Researcher: The target is an ABM domain-containing protein from Gammaproteobacteria.

Target sequence: MIVIRIRLKVDQENKHALLTHLKTEVQKNKTLSGCLTYSLYQDVSESNTYLLYEEWDNLESFNLYKNSAEFQKIMIALSPLLAGPPDSVYYDSEIVGP

Starting binder sequence: SLEGLGRDADFLYYLVKALYKEIEDNPDLAERFKKAFDELIEQYLEGKITWEELIRKILEVHEELKEEAEQ

Modeller: All structures and binding outcomes here are computed, not measured.

Researcher: Take the starting binder as the template, and imagine a mutant with D10M, F11L and E22I, all in helix 1. D10 hydrogen-bonds to target Y90, F11 lies against target M75, S79, L82 and P86, and E22 grazes target I76. How would affinity compare?

Modeller: Predicted affinity is far lower, and no reliable bound structure emerges. Leucine may underfill F11's hydrophobic site, and methionine cannot replace D10's hydrogen bond, but the effects are inseparable.

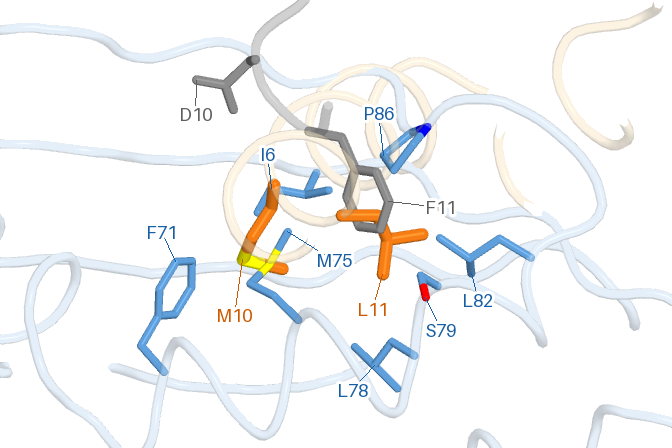
Binder F11L and D10M laid onto the template's pose, with old side chains gray, new ones orange and target residues, including M75, L82 and P86, blue. Each close-up shows one of several predicted models, with close polar atoms joined by dashes; the text follows the consensus of the predictions, so the two can differ.

Researcher: Binder L15 rests on target I76 and S79. Should L15I alone be considered a downgrade?

Modeller: Yes, a large predicted downgrade, with no dependable pose. Isoleucine is just as hydrophobic but branches nearer the backbone, so shape probably matters here.

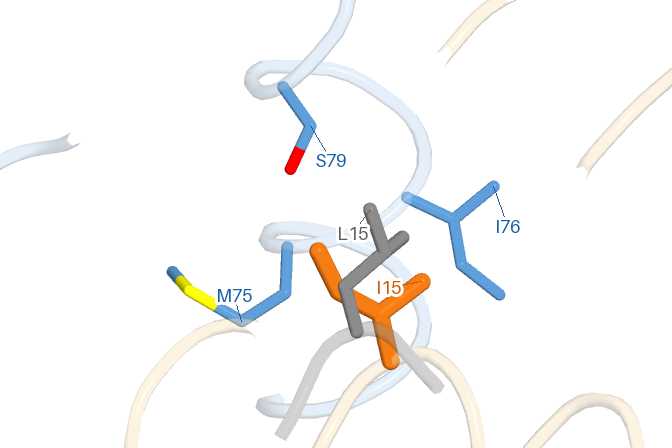
Binder L15I beside target M75, I76 and S79.

Researcher: Is a mutant with G4D, Y14N and Y20I a poorer binder? Y14, in helix 1, covers target K66, F71 and M75, while G4 and Y20 make no lasting contact.

Modeller: No, it is predicted to bind better and becomes the template. N14 keeps F71 and M75 but loses K66, and D4 and I20 stay off the target. The contacts don't explain the gain.

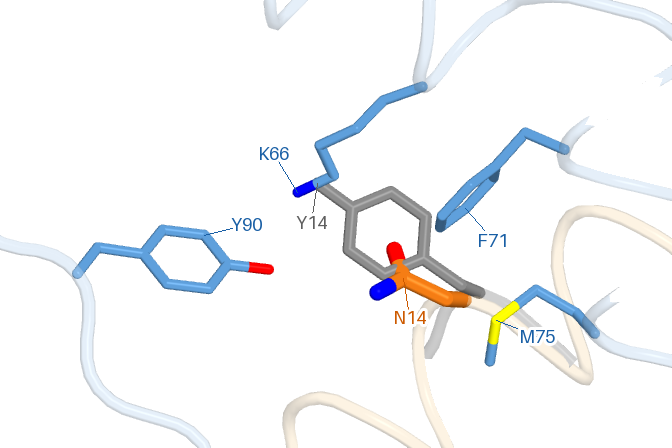
Binder Y14N beside target K66, F71, M75 and Y90.

Researcher: Imagine A18L in helix 1, with E52K and L59M in helix 3. A18 meets target Q72 and I76, E52 touches target A83 near the like-charged D11, and L59 sits on target P80. What happens to affinity?

Modeller: It drops sharply in the prediction. K52 forms a salt bridge with D11, but M59 leaves P80, and binder L15 and L19 lose I76. L18 keeps its partners, though its bulk may push neighbours off the target helix.

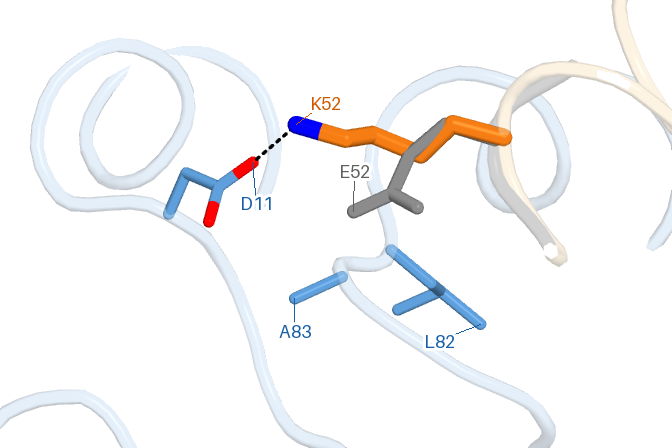
Binder E52K beside target D11, L82 and A83.

Researcher: Would F11Y, N14Y and I55V be a downgrade? F11 occupies its hydrophobic site, N14 touches target F71 and M75, and I55, in helix 3, meets target S79.

Modeller: Yes, a large one, as modelled. Y11 gains hydrogen bonding to S79, Y14 hydrogen-bonds to target K66, and V55 keeps S79. Burying Y11's hydroxyl or shrinking position 55 may cost more than those bonds repay.

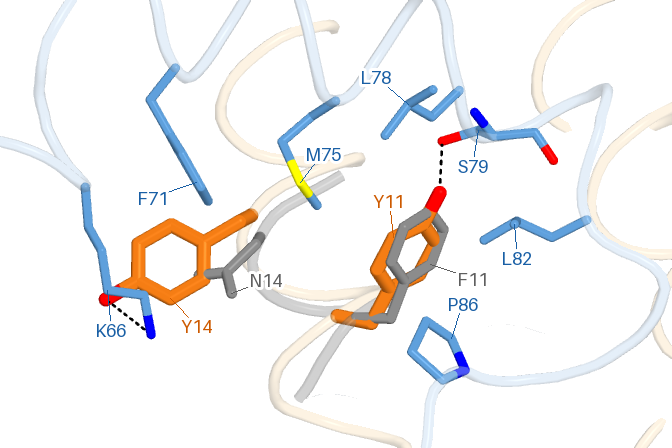
Binder F11Y and N14Y beside target K66, F71, M75 and S79.

Researcher: Do N14R, L15Q and L19A make a poorer binder? N14 contacts target F71 and M75, L15 target I76 and S79, and L19 also I76.

Modeller: Yes, far poorer by prediction, with no trustworthy placement on the target. Stripping both leucines from the hydrophobic I76 is a plausible cause, though arginine may contribute.

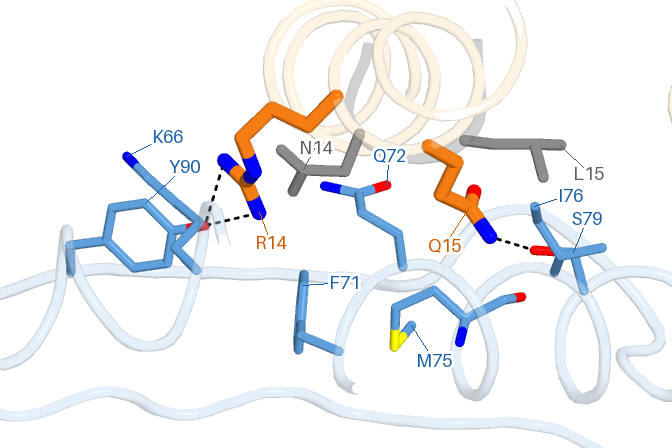
Binder N14R and L15Q beside target F71, M75, I76 and S79.

Researcher: Imagine only D8G, in the loop before helix 1, where D8 leans on target P85. How does affinity compare?

Modeller: Predicted affinity is higher, and this becomes the template. G8 makes a backbone-to-backbone hydrogen bond with target P86, and binder R7 settles against target P85 and D87. Glycine's small size and flexibility probably let the loop come closer.

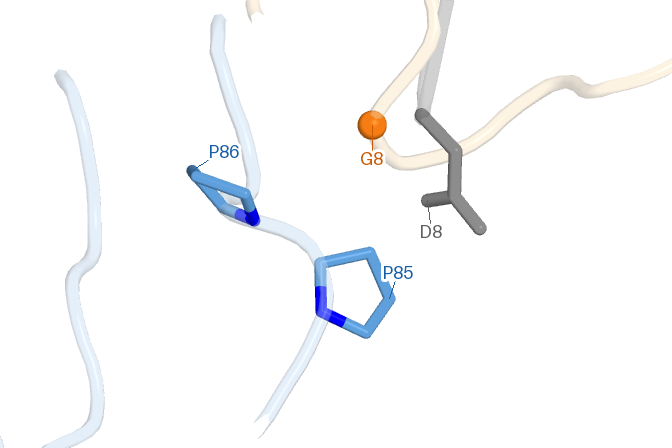
Binder D8G beside target P85 and P86.

Researcher: Is combining N14Y, V16S and E52K a downgrade? N14 touches target F71 and M75, V16 has no steady partner, and E52 sits on target A83 near D11.

Modeller: No, a predicted upgrade, and all three carry forward. Y14 regains target K66, S16 stays off the target, and binder D10 adds a hydrogen bond to target S88. K52 keeps A83 and turns repulsion from D11 into a salt bridge. That may help, but it isn't isolated, and E52K also appeared in a mutant that fared badly.

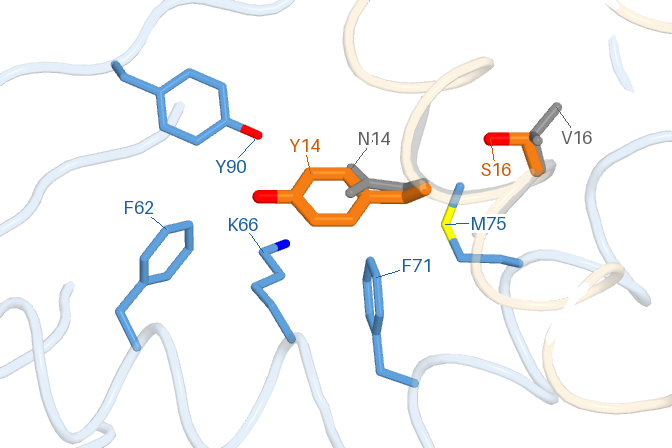
Binder N14Y and V16S, with target F62, K66, F71, M75 and Y90.

Researcher: Is a mutant with Y14N, K21A and E53Q a poorer binder? Y14 covers target K66, F71 and M75, K21 in helix 1 touches target Q72, and E53 has no steady contact.

Modeller: No, it is predicted to be equivalent, so the template stays. N14 keeps F71 and M75, A21 hardly reaches Q72, and Q53 remains unengaged. The tyrosine ring seems dispensable.

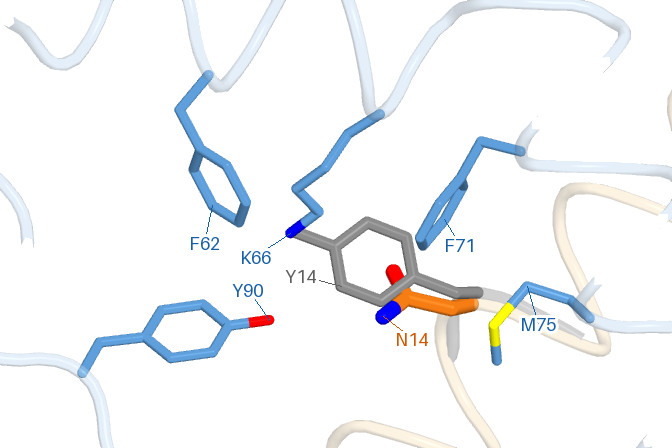
Binder Y14N beside target F62, K66, F71, M75 and Y90.

Researcher: Imagine L19F, W51F and I55M. L19 touches target I76 and I55 target S79. W51, in helix 3, lies along target G84, P85 and P86, hydrogen-bonding to G84's backbone. Where does affinity go?

Modeller: Far lower, the predictions say. F19 and M55 keep their partners, but F51 shifts toward target L82 and A83, and binder G8 loses its bond to P86. Phenylalanine lacks tryptophan's ring NH for bonding to G84, which may loosen the grip on this loop.

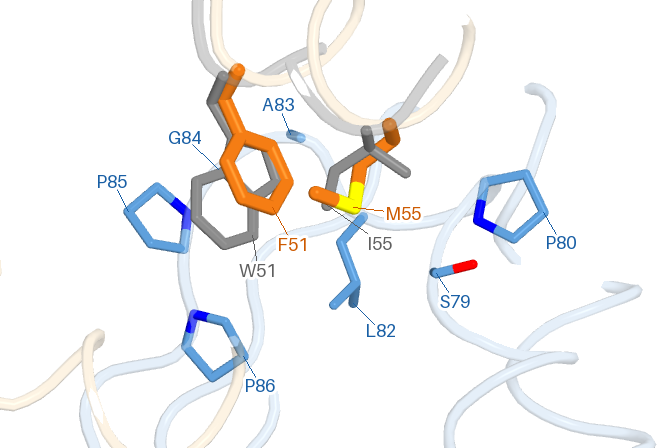
Binder W51F and I55M beside target S79 and the loop from L82 to P86.

Researcher: Is F11Y by itself a downgrade? F11 nestles among target M75, S79, L82 and P86.

Modeller: Yes, a predicted downgrade. Y11 keeps those contacts and hydrogen-bonds to the backbone of M75 and S79. The hydroxyl probably crowds the site or gives up better bonds with water, so added hydrogen bonds need not help.

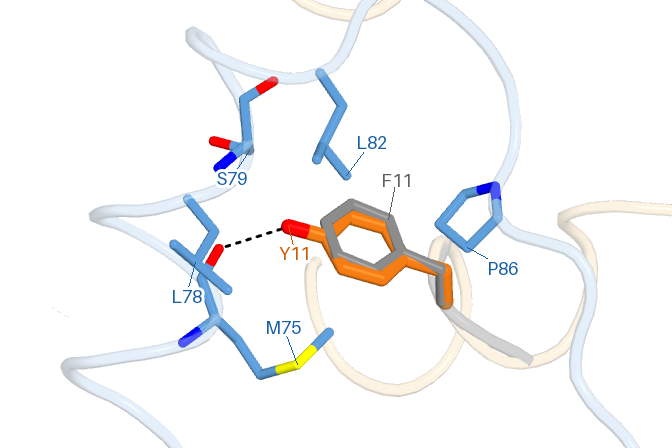
Binder F11Y beside target M75, S79, L82 and P86.

Researcher: Do Y14I, K52R and L59F give a poorer binder? Y14 covers target K66, F71 and M75, K52 pairs with target D11, and L59 rests on target P80.

Modeller: Yes, a much poorer one in the models. All keep their partners, and F59 adds target I76. Elsewhere, binder R7 loses P85, D10 loses S88 and K21 loses Q72. The bulkier F59 might shift the binder, but the contacts identify no single cause.

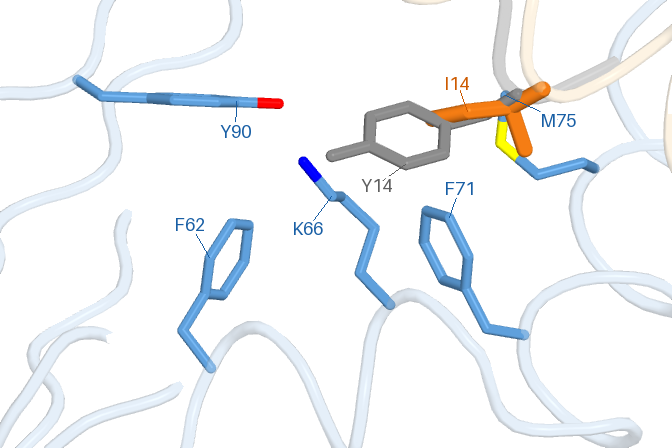
Binder Y14I beside target K66, F71 and M75.

Researcher: Imagine F11Y with I55L and L59H. F11 fills its hydrophobic site, I55 meets target S79, and L59 target P80. How would affinity compare?

Modeller: Computed affinity is far lower. Y11 again bonds to the target backbone, L55 keeps S79, and H59 trades P80 for a hydrogen bond to S79. The drop exceeds that of F11Y alone, suggesting the helix 3 mutations add a cost, perhaps through lost nonpolar packing.

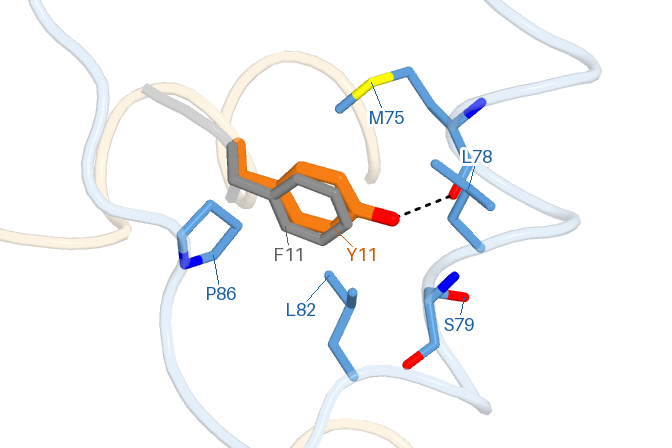
Binder F11Y beside target M75, L78, S79, L82 and P86.

Researcher: Binder K21 touches target Q72. Does K21A alone count as a downgrade?

Modeller: No, it is predicted to be a lateral move, and the template is unchanged. A21 only brushes Q72, so that contact apparently contributes little.

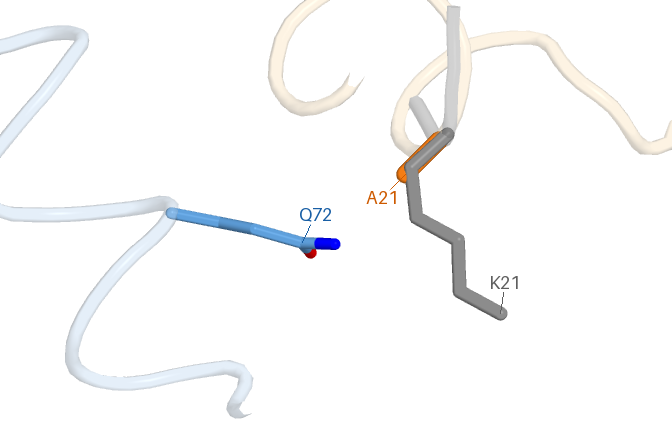
Binder K21A beside target Q72.

Researcher: Is a mutant with F11D, Y14W and L15Q a poorer binder? Together the old residues cover target K66, F71, M75, I76, S79, L82 and P86.

Modeller: Yes, it is expected to bind far more weakly. The binder's new D11 hydrogen-bonds to target S88 and Q15 to S79, while W14 moves off F71 and M75 to lie on K66 and N67. Polar bonds probably cannot replace so much hydrophobic packing.

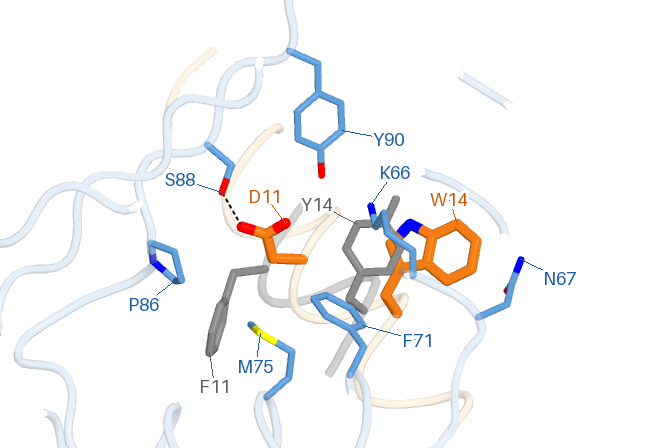
Binder Y14W and F11D beside target K66, N67, M75 and S88.

Researcher: Imagine R7E, L15Q and, in helix 2, Y44F. R7 lies along target P85 to D87 and salt-bridges D87, L15 rests on target I76 and S79, and Y44 grazes P85. What becomes of affinity?

Modeller: The prediction is far lower affinity. F44 gains packing on P85, but E7 puts a negative charge beside D87, Q15 loses I76 while bonding to S79, and G8's backbone bond disappears. Repulsion and lost packing may both contribute.

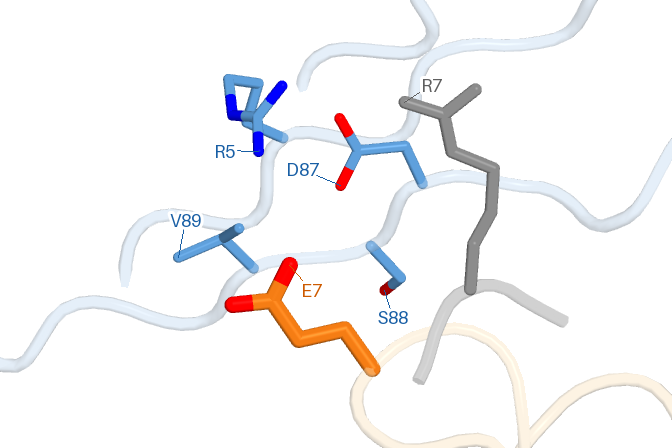
Binder R7E beside target R5, D87, S88 and V89, with the template laid onto the mutant's pose.

Researcher: Would G8P, D10F and F11R be a downgrade? G8 bonds to target P86, D10 to target S88 and Y90, and F11 fills the site between target M75 and P86.

Modeller: Yes, a large predicted downgrade. P8 touches target P85 but has no backbone NH to donate. F10 swaps hydrogen bonds for packing on target K66 and Y90. R11 reaches S88 and Y90, abandoning S79 and L82 and bringing charge into a site that probably disfavors it.

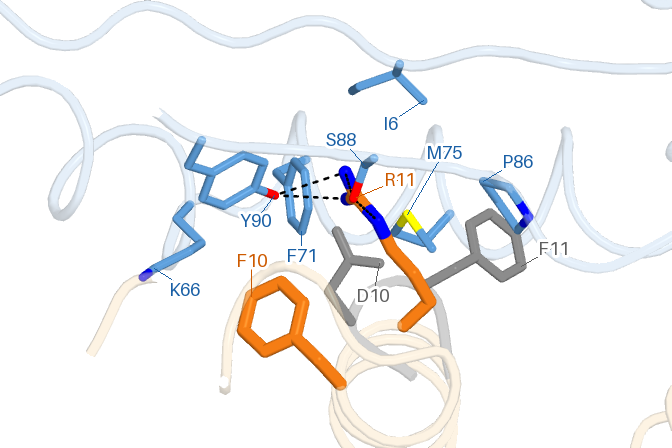
Binder F11R and D10F beside target K66, M75, P86, S88 and Y90.

Researcher: Do Y44S, I55F and L59M make a poorer binder? Y44 skims target P85, I55 meets target S79, and L59 target P80.

Modeller: Yes, far poorer, as computed. F55 spreads across S79 and P80, S44 and M59 lose touch with the target, and G8 and D10 lose their bonds to P86 and S88. The larger ring may wedge the partners apart.

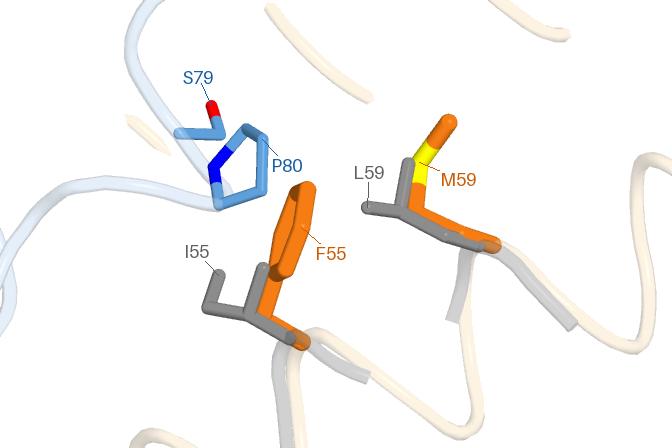
Binder I55F and L59M beside target S79 and P80.

Researcher: Imagine S1G, Y14N and E63R. S1 and E63 have no steady contacts, and Y14 covers target K66, F71 and M75. How would affinity compare?

Modeller: Predicted affinity is roughly unchanged, so the template stays. G1 and R63 remain off the target, and N14 keeps F71 and M75. D10 loses its bond to S88, apparently at little cost.

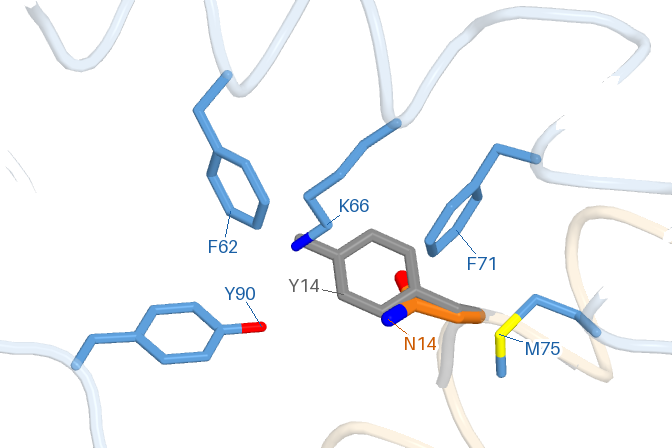
Binder Y14N beside target K66, F71, M75 and Y90.

Researcher: Which design comes out best overall?

Modeller: The one carrying G4D, D8G, V16S, Y20I and E52K, with Y14 restored. It is predicted to bind far better than the starting binder, with a confidently modelled interface.

Its sequence: SLEDLGRGADFLYYLSKALIKEIEDNPDLAERFKKAFDELIEQYLEGKITWKELIRKILEVHEELKEEAEQ

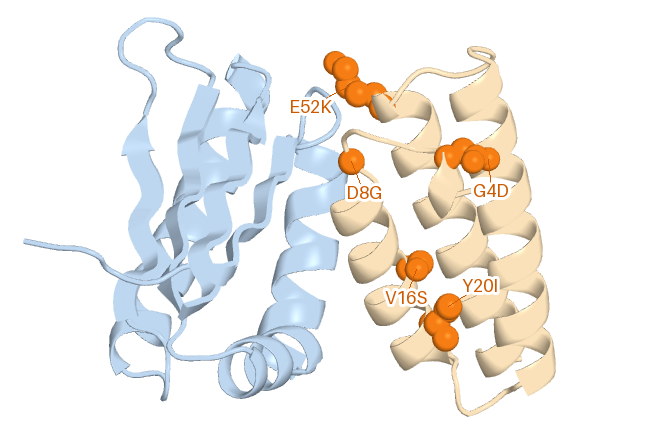
The final complex, with the target pale blue, the binder pale orange and side chains that differ from the start as orange spheres.

Researcher: What does this target want from a binder?

Modeller: The predictions favor closely fitting hydrophobic side chains along the target helix around M75, I76 and S79, plus a close approach to the P85 loop. Single mutations give the firmest evidence: phenylalanine over tyrosine at binder position 11, leucine over isoleucine at 15, and glycine over aspartate at 8.

Combined mutants suggest keeping binder W51 on the target's G84 loop, R7 and K52 opposite target D87 and D11, and D10 bonded to target Y90. They also favor a small A18 and the aliphatic L19, I55 and L59. Position 14 tolerates tyrosine or asparagine, and 21 lysine or alanine.

The predictions argue against polar or charged groups at 11 and 15, a negative charge at 7, proline at 8, and extra bulk at 18, 55 or 59. Above all, they discourage trading well-fitted hydrophobic packing for extra hydrogen bonds.